The binder covers a patch of its target, a DUF523 domain-containing protein, where a short, largely hydrophobic strand is flanked by helices and loops. The strand offers nonpolar side chains to pack against, a glycine-rich stretch offers backbone for hydrogen bonds, and a helix presents lysine, glutamine and leucine together.

Target sequence: MKKILVSSCLLGAPVRYDGKGQELAHPQITTWQLQGRIMPLCPEVAGGLPIPRAPAEIRHGKVITNDDEDVTAAFRLGAKKALQLCMSHNIRFALLKESSPSCGRNTIYDGSHQGIKVAGMGLTAALLEQNGIKVFSEIQMPALLKALAAC

The starting design is a 91-residue minibinder that meets this patch with its second and third helices and the loop between them.

Starting sequence: MDLFEQLIEVLESIAEKLKDTKDEKGRQLYELASNYADTVKFLLDNNANESDRHDMRWIADQMYKKIEEAGAVEELKEEFEELYRLFEELR

The two are predicted to dock like this:
Amino acid sequence: MKKILVSSCLLGAPVRYDGKGQELAHPQITTWQLQGRIMPLCPEVAGGLPIPRAPAEIRHGKVITNDDEDVTAAFRLGAKKALQLCMSHNIRFALLKESSPSCGRNTIYDGSHQGIKVAGMGLTAALLEQNGIKVFSEIQMPALLKALAAC
Amino acid sequence: MDLFEQLIEVLESIAEKLKDTKDEKGRQLYELASNYADTVKFLLDNNANESDRHDMRWIADQMYKKIEEAGAVEELKEEFEELYRLFEELR
């Protein structure tokens, strides 16, 4: 049975920068949980970032908070742990939070801290894709379901 | 870190008690507990940090709630109580 890495915030875990979750209300998530298919992880938490924490955006290949702190190392550590979890458990699919500097699959914020989105991937999403793990965001559930069915 | 080990132990106890169950709800709890135990064990084995308490606390809460929803509280009474204690201590 194929396991899926899922951002903990999409499961309702209160791990986002503001201490809240972003639970995805989709019946497939409940089914996967009861099948033991979901490996939960918040890469930012796994990288050692506190809750709450300053919001961060990608700027010129670094992850910079809205008060100008460079938190790139923590984000990279979390991405590495996410990849290691996938490799150790043969996880080939991930469902990650869209527009996060760690987890965004199709969009990220542009680094200005002004709510402006651009095409791009977060550090975890990019690392997983580079290593053959197919990453989907919460806006791509039908594509994820199709990809899982083709296995 | 000792709380993470305790969480692994209670999750493994749930899985062990349910490993041969024929009941669909028991099978779901087995799969969930086994999967959560693997997740926590991975984090512990890969330099778990203090912030990992947030994911661990959520895992304890979810396992607790799923046991209750499945009507398995009496069957897993010790583990149910231990999950509640761990949820409170992982704050």
């Amino acid at each position: 049975m194929k396991k899926i890495l899922v951002s903990s915030c999409l499961l309702g875990a209160p791990v986002r920068y503001d201490g809240k979750g972003q639970e995805l209300a989709h019946p497939q998530i409940t089914t996967w949980q009861l099948q033991g298919r979901i490996m939960p992880l918040c890469p930012e938490v796994a990288g050692g970032l506190p809750i709450p924490r300053a919001p961060a955006e990608i700027r010129h290949g670094k992850v910079i908070t809205n008060d100008d702190e460079d938190v790139t190392a923590a984000f990279r550590l979390g991405a590495k742990k996410a990849l290691q979890l996938c490799m150790s458990h043969n996880i080939r699919f991930a469902l990650l939070k869209e527009s996060s500097p760690s987890c965004g699959r199709n969009t990220i914020y542009d680094g200005s801290h002004q709510g402006i989105k651009v095409a791009g991937m977060g550090l975890t999403a990019a690392l997983l894709e580079q290593n053959g793990i197919k990453v989907f965001s919460e806006i791509q559930m039908p594509a994820l379901l199709k990809a899982l069915a083709a296995c | 870190m000792d709380l993470f080990e305790q969480l692994i132990e209670v999750l493994e106890s749930i899985a062990e008690k349910l490993k041969d169950t024929k009941d669909e709800k028991g099978r779901q709890l087995y799969e969930l507990a086994s999967n959560y135990a693997d997740t926590v064990k991975f984090l512990l084995d890969n330099n778990a940090n203090e912030s990992d308490r947030h994911d661990m606390r959520w895992i304890a809460d979810q396992m607790y709630k799923k046991i209750e929803e499945a009507g398995a509280v009496e069957e897993l009474k010790e583990e149910f109580e231990e999950l509640y204690r761990l949820f409170e201590e992982l704050r």

All structures and binding outcomes here come from computational prediction, and none has been measured. Each variant is made from, and compared with, the current lead, the best design so far. Target residues are always marked as such; all others are the binder's.

## Variant 1: p.Asn49Asp and p.Ile59Met

Loop residue Asn49 hydrogen-bonds to the backbone of target Val45 and Ala46, while Ile59 in helix 3 grazes target Pro40. If we introduce p.Asn49Asp and p.Ile59Met, does binding go down?

Prediction: Yes, it drops sharply. No reliable bound arrangement emerges. Aspartate cannot donate hydrogen bonds to backbone carbonyls as asparagine can, which is a plausible cause, but neither replacement is tested alone.

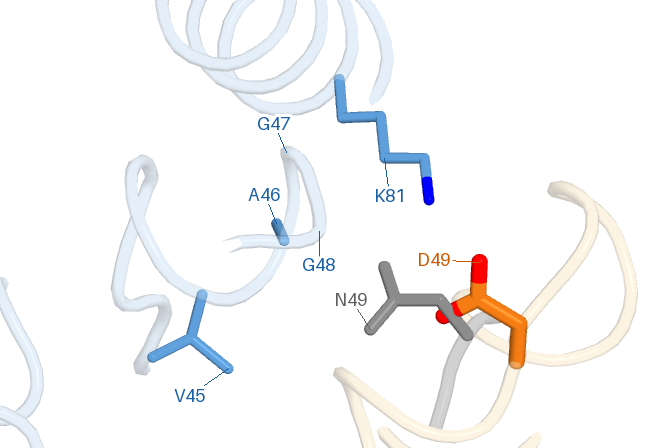
Close-up of p.Asn49Asp near target Val45, Ala46 and Gly48, with the old side chain gray, the new one orange and target residues blue. These views use one predicted model apiece and draw its polar contacts as dashes; the text counts only contacts that most of the models share.

## Variant 2: p.Glu31Pro and p.Leu32Thr

In helix 2, Glu31 rests against target Gln35, and Leu32 brushes target Gln33 and Gly36. Does binding rise after p.Glu31Pro and p.Leu32Thr?

Prediction: No, it falls. Thr32 gains a hydrogen bond to the backbone of target Gln33, but Pro31 makes only glancing contact and Gln28 leaves target Leu34. Proline may distort the helix, though the threonine could share the blame.

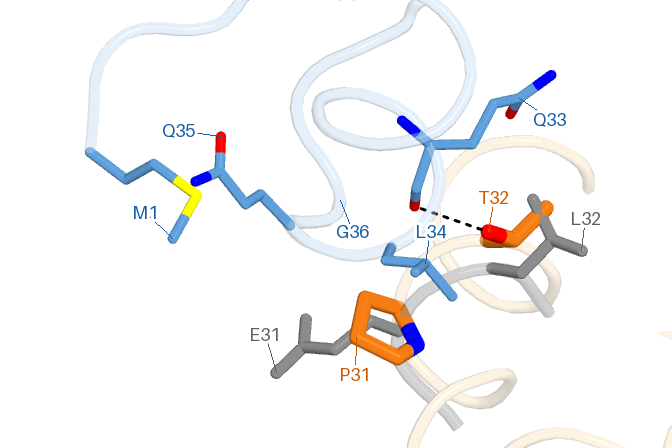
The replacements p.Glu31Pro and p.Leu32Thr beside target Gln33, Leu34, Gln35 and Gly36.

## Variant 3: p.Tyr36Val

Tyr36 in helix 2 lies against Pro40 of the target strand. What word describes the binding consequence of p.Tyr36Val?

Prediction: Decline, and a large one. The binder cannot be placed with confidence. Valine is short and branches close to the backbone, so it may both lose reach and unsettle the helix.

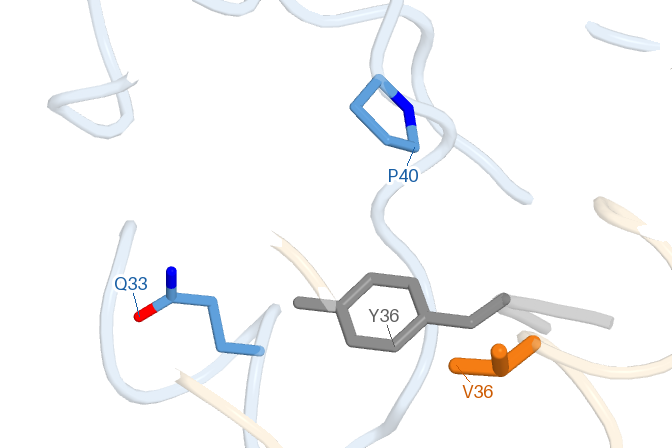
The p.Tyr36Val site with target Gln33 and Pro40.

## Variant 4: p.Asp55Leu

Asp55 in helix 3 hydrogen-bonds to target Ser8 and the backbone of target Cys42. Relative to the current lead, is the p.Asp55Leu variant a tighter or a looser binder?

Prediction: Tighter. Leu55 settles against target Pro40, although Ser51 loses its packing with target Val45 and Gly48. Burying a charge beside the hydrophobic strand may cost more than aspartate's hydrogen bonds repay. This variant becomes the current lead.

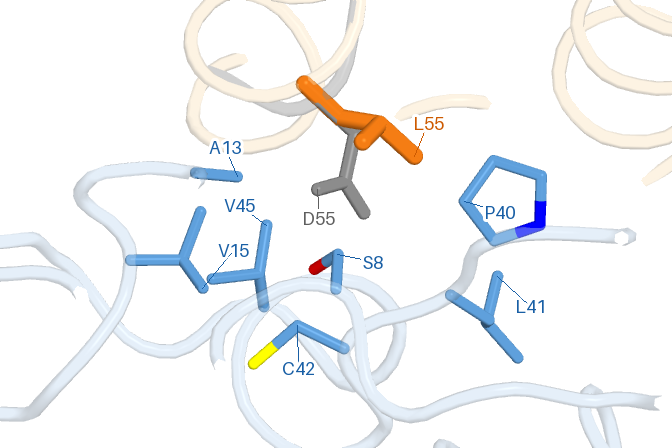
The p.Asp55Leu site among target Ser8, Pro40, Leu41 and Cys42.

## Variant 5: p.Asn35Gln and p.Tyr36Gln

Asn35 in helix 2 hydrogen-bonds to target Lys3 and the backbone of target Ile38, and touches target Gly36. Tyr36 now only skims target Gln33 and Pro40. Is binding worse or better with p.Asn35Gln and p.Tyr36Gln?

Prediction: Neither; it is about the same. Gln35 lies against target Gly36, Ile38 and Met39, Gln36 has no lasting contact, and Leu55 leaves target Pro40. New packing may offset the losses, and position 36 apparently can do without a ring here. Neither replacement is kept.

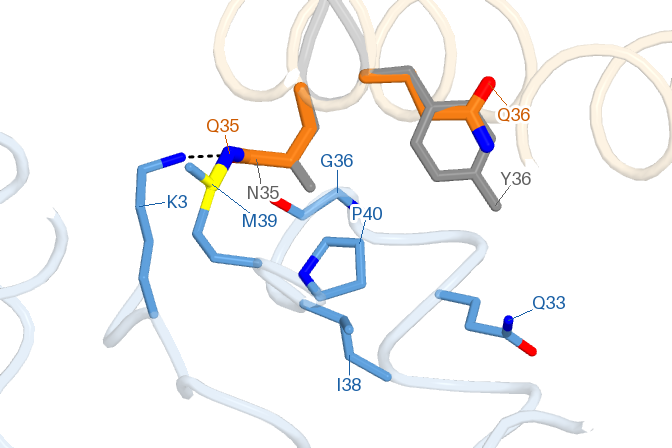
The replacements p.Asn35Gln and p.Tyr36Gln near target Lys3, Gly36, Ile38, Met39 and Pro40.

## Variant 6: p.Asn46Gln

Loop residue Asn46 hydrogen-bonds through its backbone to target Lys81. If we introduce p.Asn46Gln, does binding go down?

Prediction: No, it holds roughly steady. Gln46 keeps that bond and adds packing against target Lys81, while Asn47 loses its own backbone bond to the lysine. The exchange seems even, and the current lead stays.

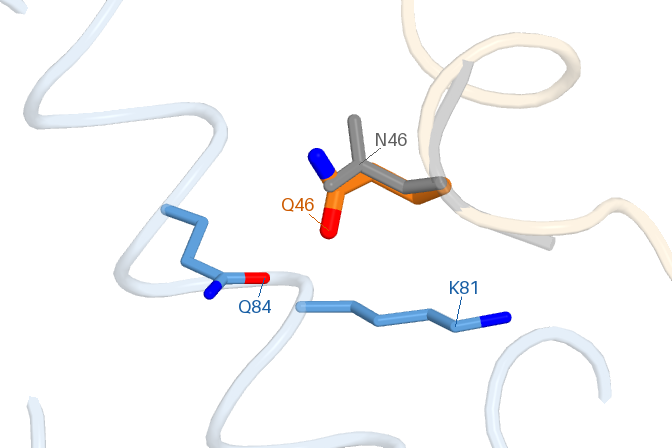
The p.Asn46Gln site with target Lys81 and Gln84.

## Variant 7: p.Thr39Trp

Thr39 in helix 2 sits against target Pro40. Does binding rise after p.Thr39Trp?

Prediction: No, it falls steeply. No convincing complex is found. The helix probably runs too close to the target strand to accommodate tryptophan's bulky rings.

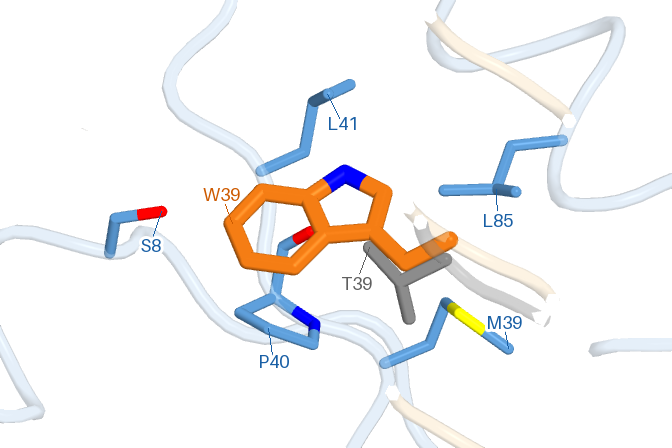
The p.Thr39Trp site among target Met39, Pro40, Leu41 and Leu85.

## Variant 8: p.Phe42Thr and p.Ser51Met

Phe42 in helix 2 nestles against target Lys81, Gln84 and Leu85. Ser51 in helix 3 hydrogen-bonds to the backbone of target Leu49. What do p.Phe42Thr and p.Ser51Met mean for binding?

Prediction: Decline, by a wide margin. The binder's position becomes uncertain. Losing the aromatic ring, crowding the target loop with methionine, or both could be responsible.

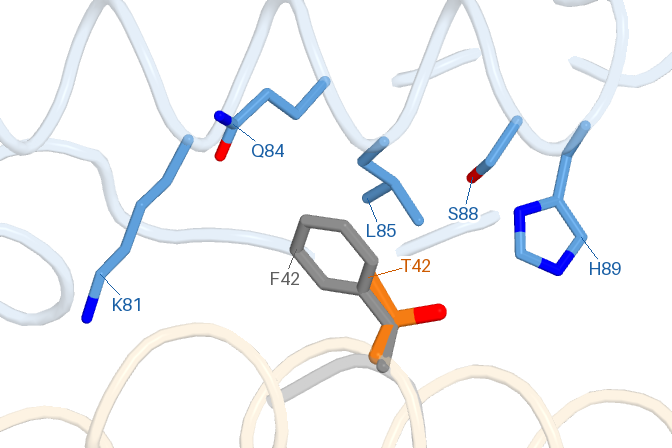
The p.Phe42Thr site near target Lys81, Gln84 and Leu85, with the variant laid onto the earlier design's pose.

## Variant 9: p.Asn35His and p.Asp38Gly

Asn35 bonds to target Lys3 and the backbone of target Ile38, while Asp38, a turn along helix 2, grazes target Met39 and His89. Do p.Asn35His and p.Asp38Gly make a tighter or a looser binder than the current lead?

Prediction: Much looser. There is no trustworthy arrangement to inspect. Histidine may fit asparagine's polar site poorly, and flexible glycine may weaken the helix, but their effects cannot be separated.

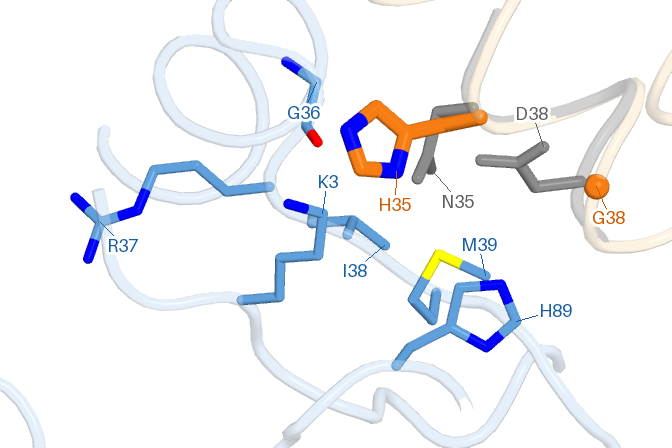
The replacements p.Asn35His and p.Asp38Gly near target Lys3, Ile38, Met39 and His89.

## Variant 10: p.Glu31Lys

Glu31 leans on target Gln35. Is binding worse or better when p.Glu31Lys reverses its charge?

Prediction: Neither; it is essentially unchanged. Lys31 leans on the same glutamine, and Leu43 picks up contact with target Leu41. Charge seems to matter little here, perhaps because either long side chain supplies similar packing. The current lead keeps Glu31.

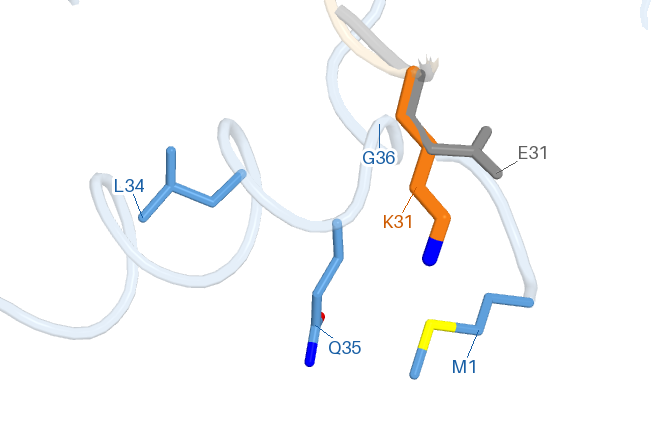
The p.Glu31Lys site beside target Leu34, Gln35 and Gly36.

## Variant 11: p.Asn35His and p.Phe42Val

Asn35 ties helix 2 to target Lys3, Gly36 and Ile38, and Phe42 covers target Lys81, Gln84 and Leu85. If we introduce p.Asn35His and p.Phe42Val, does binding go down?

Prediction: Yes, it drops greatly. His35 bonds to the backbone of target Gly36 and Ile38 but misses the lysine, and Val42 meets target Met39, Leu85 and His89. Glu31, Asn46 and Asn49 also lose contacts, suggesting a shift across the interface that either replacement might cause.

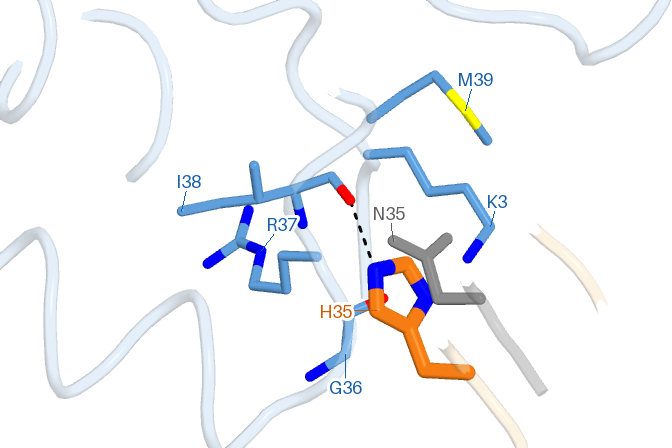
The p.Asn35His site with target Lys3, Gly36 and Ile38.

## Variant 12: p.Phe42Val

Phe42 spans target Lys81, Gln84 and Leu85. Does binding rise after p.Phe42Val alone?

Prediction: No, it falls a long way. Val42 reaches only target Leu85. Glu31 leaves target Gln35, and the binder loop loses bonds to target Lys81 and Val45. This replacement suffices for a large predicted loss without His35, probably because valine cannot fill the ring's space.

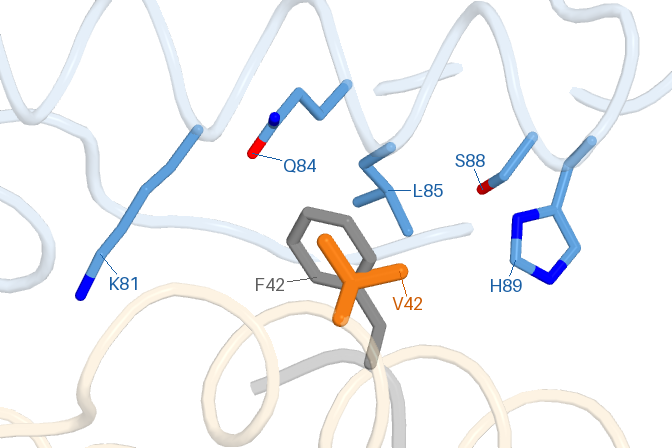
The p.Phe42Val site against target Lys81, Gln84 and Leu85.

## Variant 13: p.Asp38Glu and p.Ile59Phe

Asp38 lightly touches target Met39 and His89, and Ile59 has no consistent target contact in the current lead. Which word sums up the effect of p.Asp38Glu and p.Ile59Phe on binding?

Prediction: Improvement. Glu38 remains peripheral, while Phe59 takes over packing against target Pro40 from Thr39 and Leu55. Asn35 gains a bond to the backbone of target Gly36 and contact with target Met39, and Glu31 moves from target Gln35 to Gly36. Aromatic rings pair well with proline, and glutamate suits helices better than aspartate, so either may help. Both join Leu55 in the current lead.

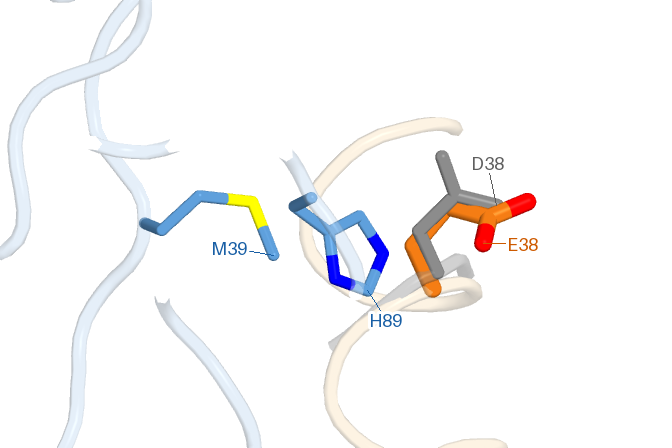
The p.Asp38Glu site with target Met39 and His89.

## Variant 14: p.Tyr30Ala and p.Thr39Trp

Tyr30 in helix 2 makes no lasting target contact, and Thr39 now just skims target Met39 and Pro40. Is a variant with p.Tyr30Ala and p.Thr39Trp a tighter or a looser binder than the current lead?

Prediction: Far looser. Ala30 stays clear of the target. Trp39 presses on target Met39, Pro40, Leu41 and Leu85 and bonds to the proline's backbone, while Glu38 forms a salt bridge with target Lys3. Yet Glu31, Asn35 and Tyr36 lose packing, as though tryptophan levers the helix out of place.

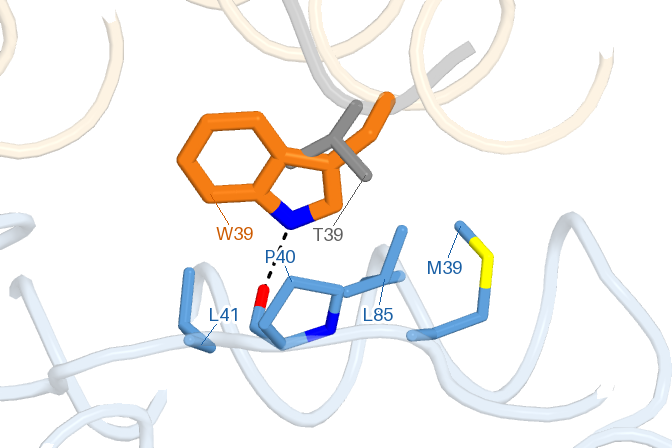
The p.Thr39Trp site beside target Met39, Pro40, Leu41 and Leu85.

## Variant 15: p.Glu31Lys and p.Thr39Trp

Glu31 rests on target Gly36, and Thr39 grazes target Met39 and Pro40. Is binding worse or better with p.Glu31Lys and p.Thr39Trp?

Prediction: Much worse. Lys31 meets target Gln35, Trp39 covers the strand and target Leu85, and Glu38 engages target Lys3 and His89. Asn35 and Tyr36 again lose contacts. Tryptophan is the likely cause, since on the previous lead it was harmful alone whereas Lys31 was neutral.

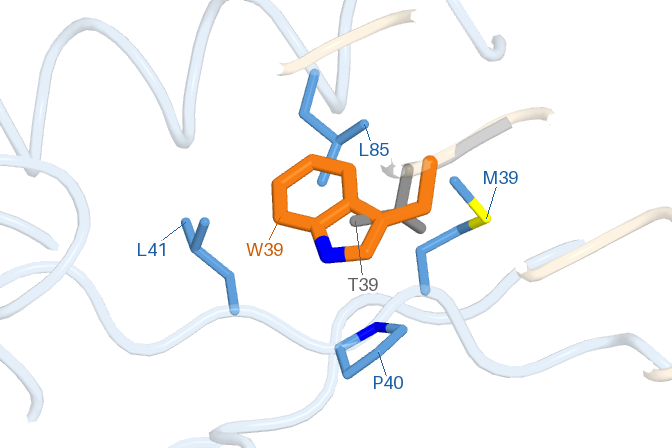
The p.Thr39Trp replacement with target Met39, Pro40, Leu41 and Leu85.

## Variant 16: p.Asn46Gln

The backbone of Asn46 still bonds to target Lys81. If we introduce p.Asn46Gln now that Glu38 and Phe59 are present, does binding go down?

Prediction: No, it stays about level. Gln46 retains the bond, presumably because it belongs to the backbone, and also lies against the lysine. That gain may balance contacts lost at Asn35, Asn47 and Ser51. The replacement is not carried forward.

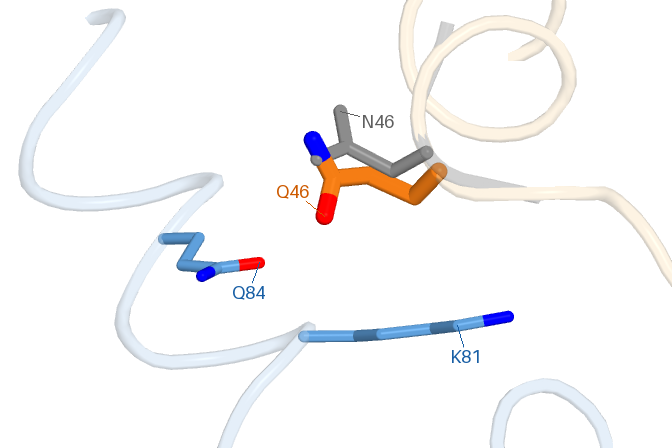
The p.Asn46Gln replacement beside target Lys81 and Gln84.

## Variant 17: p.Ser51Leu

Ser51 tucks against target Gly48 and hydrogen-bonds to the backbone of target Gly48 and Leu49. Does binding rise after p.Ser51Leu?

Prediction: No, it falls sharply. The binder finds no dependable placement. Leucine lacks serine's hydroxyl and is probably too large for such a close approach to the target loop.

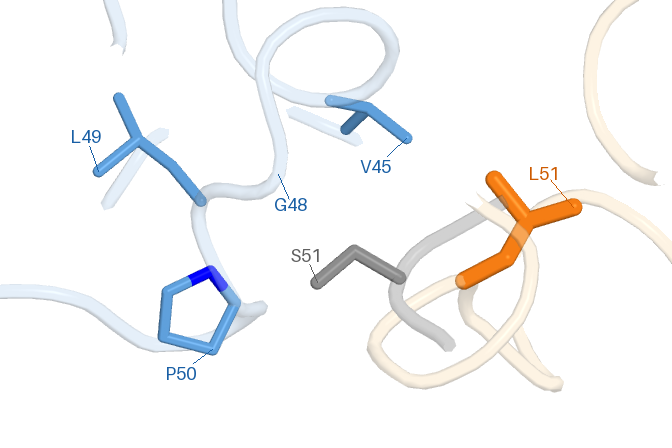
The p.Ser51Leu site near target Val45, Gly48, Leu49 and Pro50.

## Variant 18: p.Phe42Tyr

The ring of Phe42 lies across target Lys81, Gln84 and Leu85, and p.Phe42Tyr adds a hydroxyl to it. What is the consequence for binding?

Prediction: Decline, a steep one. Tyr42 bonds to the backbone of target Lys81 and Leu85 and packs against target Gln84 and Leu85. These contacts do not readily explain the drop; the hydroxyl may be costly to bury or may displace the ring.

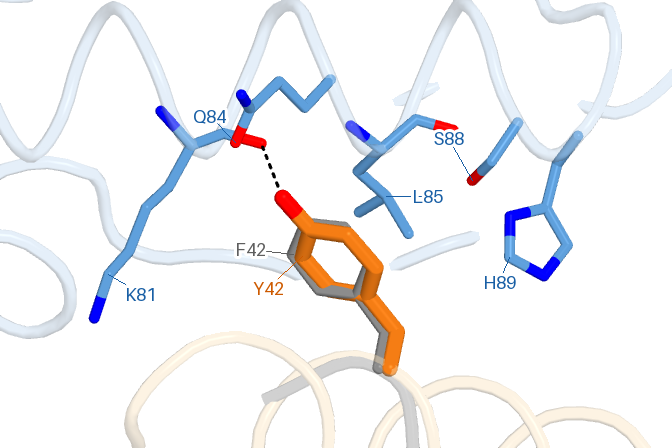
The p.Phe42Tyr site with target Lys81, Gln84 and Leu85.

## What the target wants

The best design overall is variant 13, which carries p.Asp38Glu, p.Asp55Leu and p.Ile59Phe. It is predicted to bind better than the starting design, and its interface is modelled with confidence.

Final sequence: MDLFEQLIEVLESIAEKLKDTKDEKGRQLYELASNYAETVKFLLDNNANESDRHLMRWFADQMYKKIEEAGAVEELKEEFEELYRLFEELR

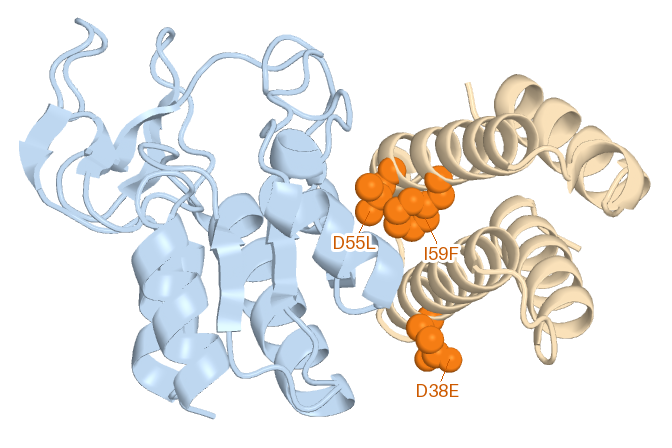
The whole final complex, with the target pale blue, the binder pale orange and side chains that differ from the start as orange spheres.

The predictions favor a nonpolar center with well-fitted polar residues around it. Phenylalanine is preferred at position 42, against target Lys81, Gln84 and Leu85. Leucine is favored over aspartate at 55. In the best design, Phe59 and Tyr36 cover target Pro40, although Phe59 shares its credit with Glu38. Trp58 lies over target Leu11 through Pro14, His54 against target Ile51 and Gln28 against target Leu34, but no variant tests them.

For hydrogen bonds, the predictions favor a small serine at 51, facing the backbone of target Gly48 and Leu49. They also support keeping asparagine at 49 and an amide side chain at 35, though that evidence comes only from paired replacements. Lysine at 31 and glutamine at 46 are tolerated without predicted gain.

The predictions argue against tryptophan at 39, valine at 36, valine or tyrosine at 42, and bulky nonpolar residues at 51. Less certainly, they disfavor proline or glycine within helix 2. On this surface, a side chain that fits the available space appears to matter more than one that adds contacts.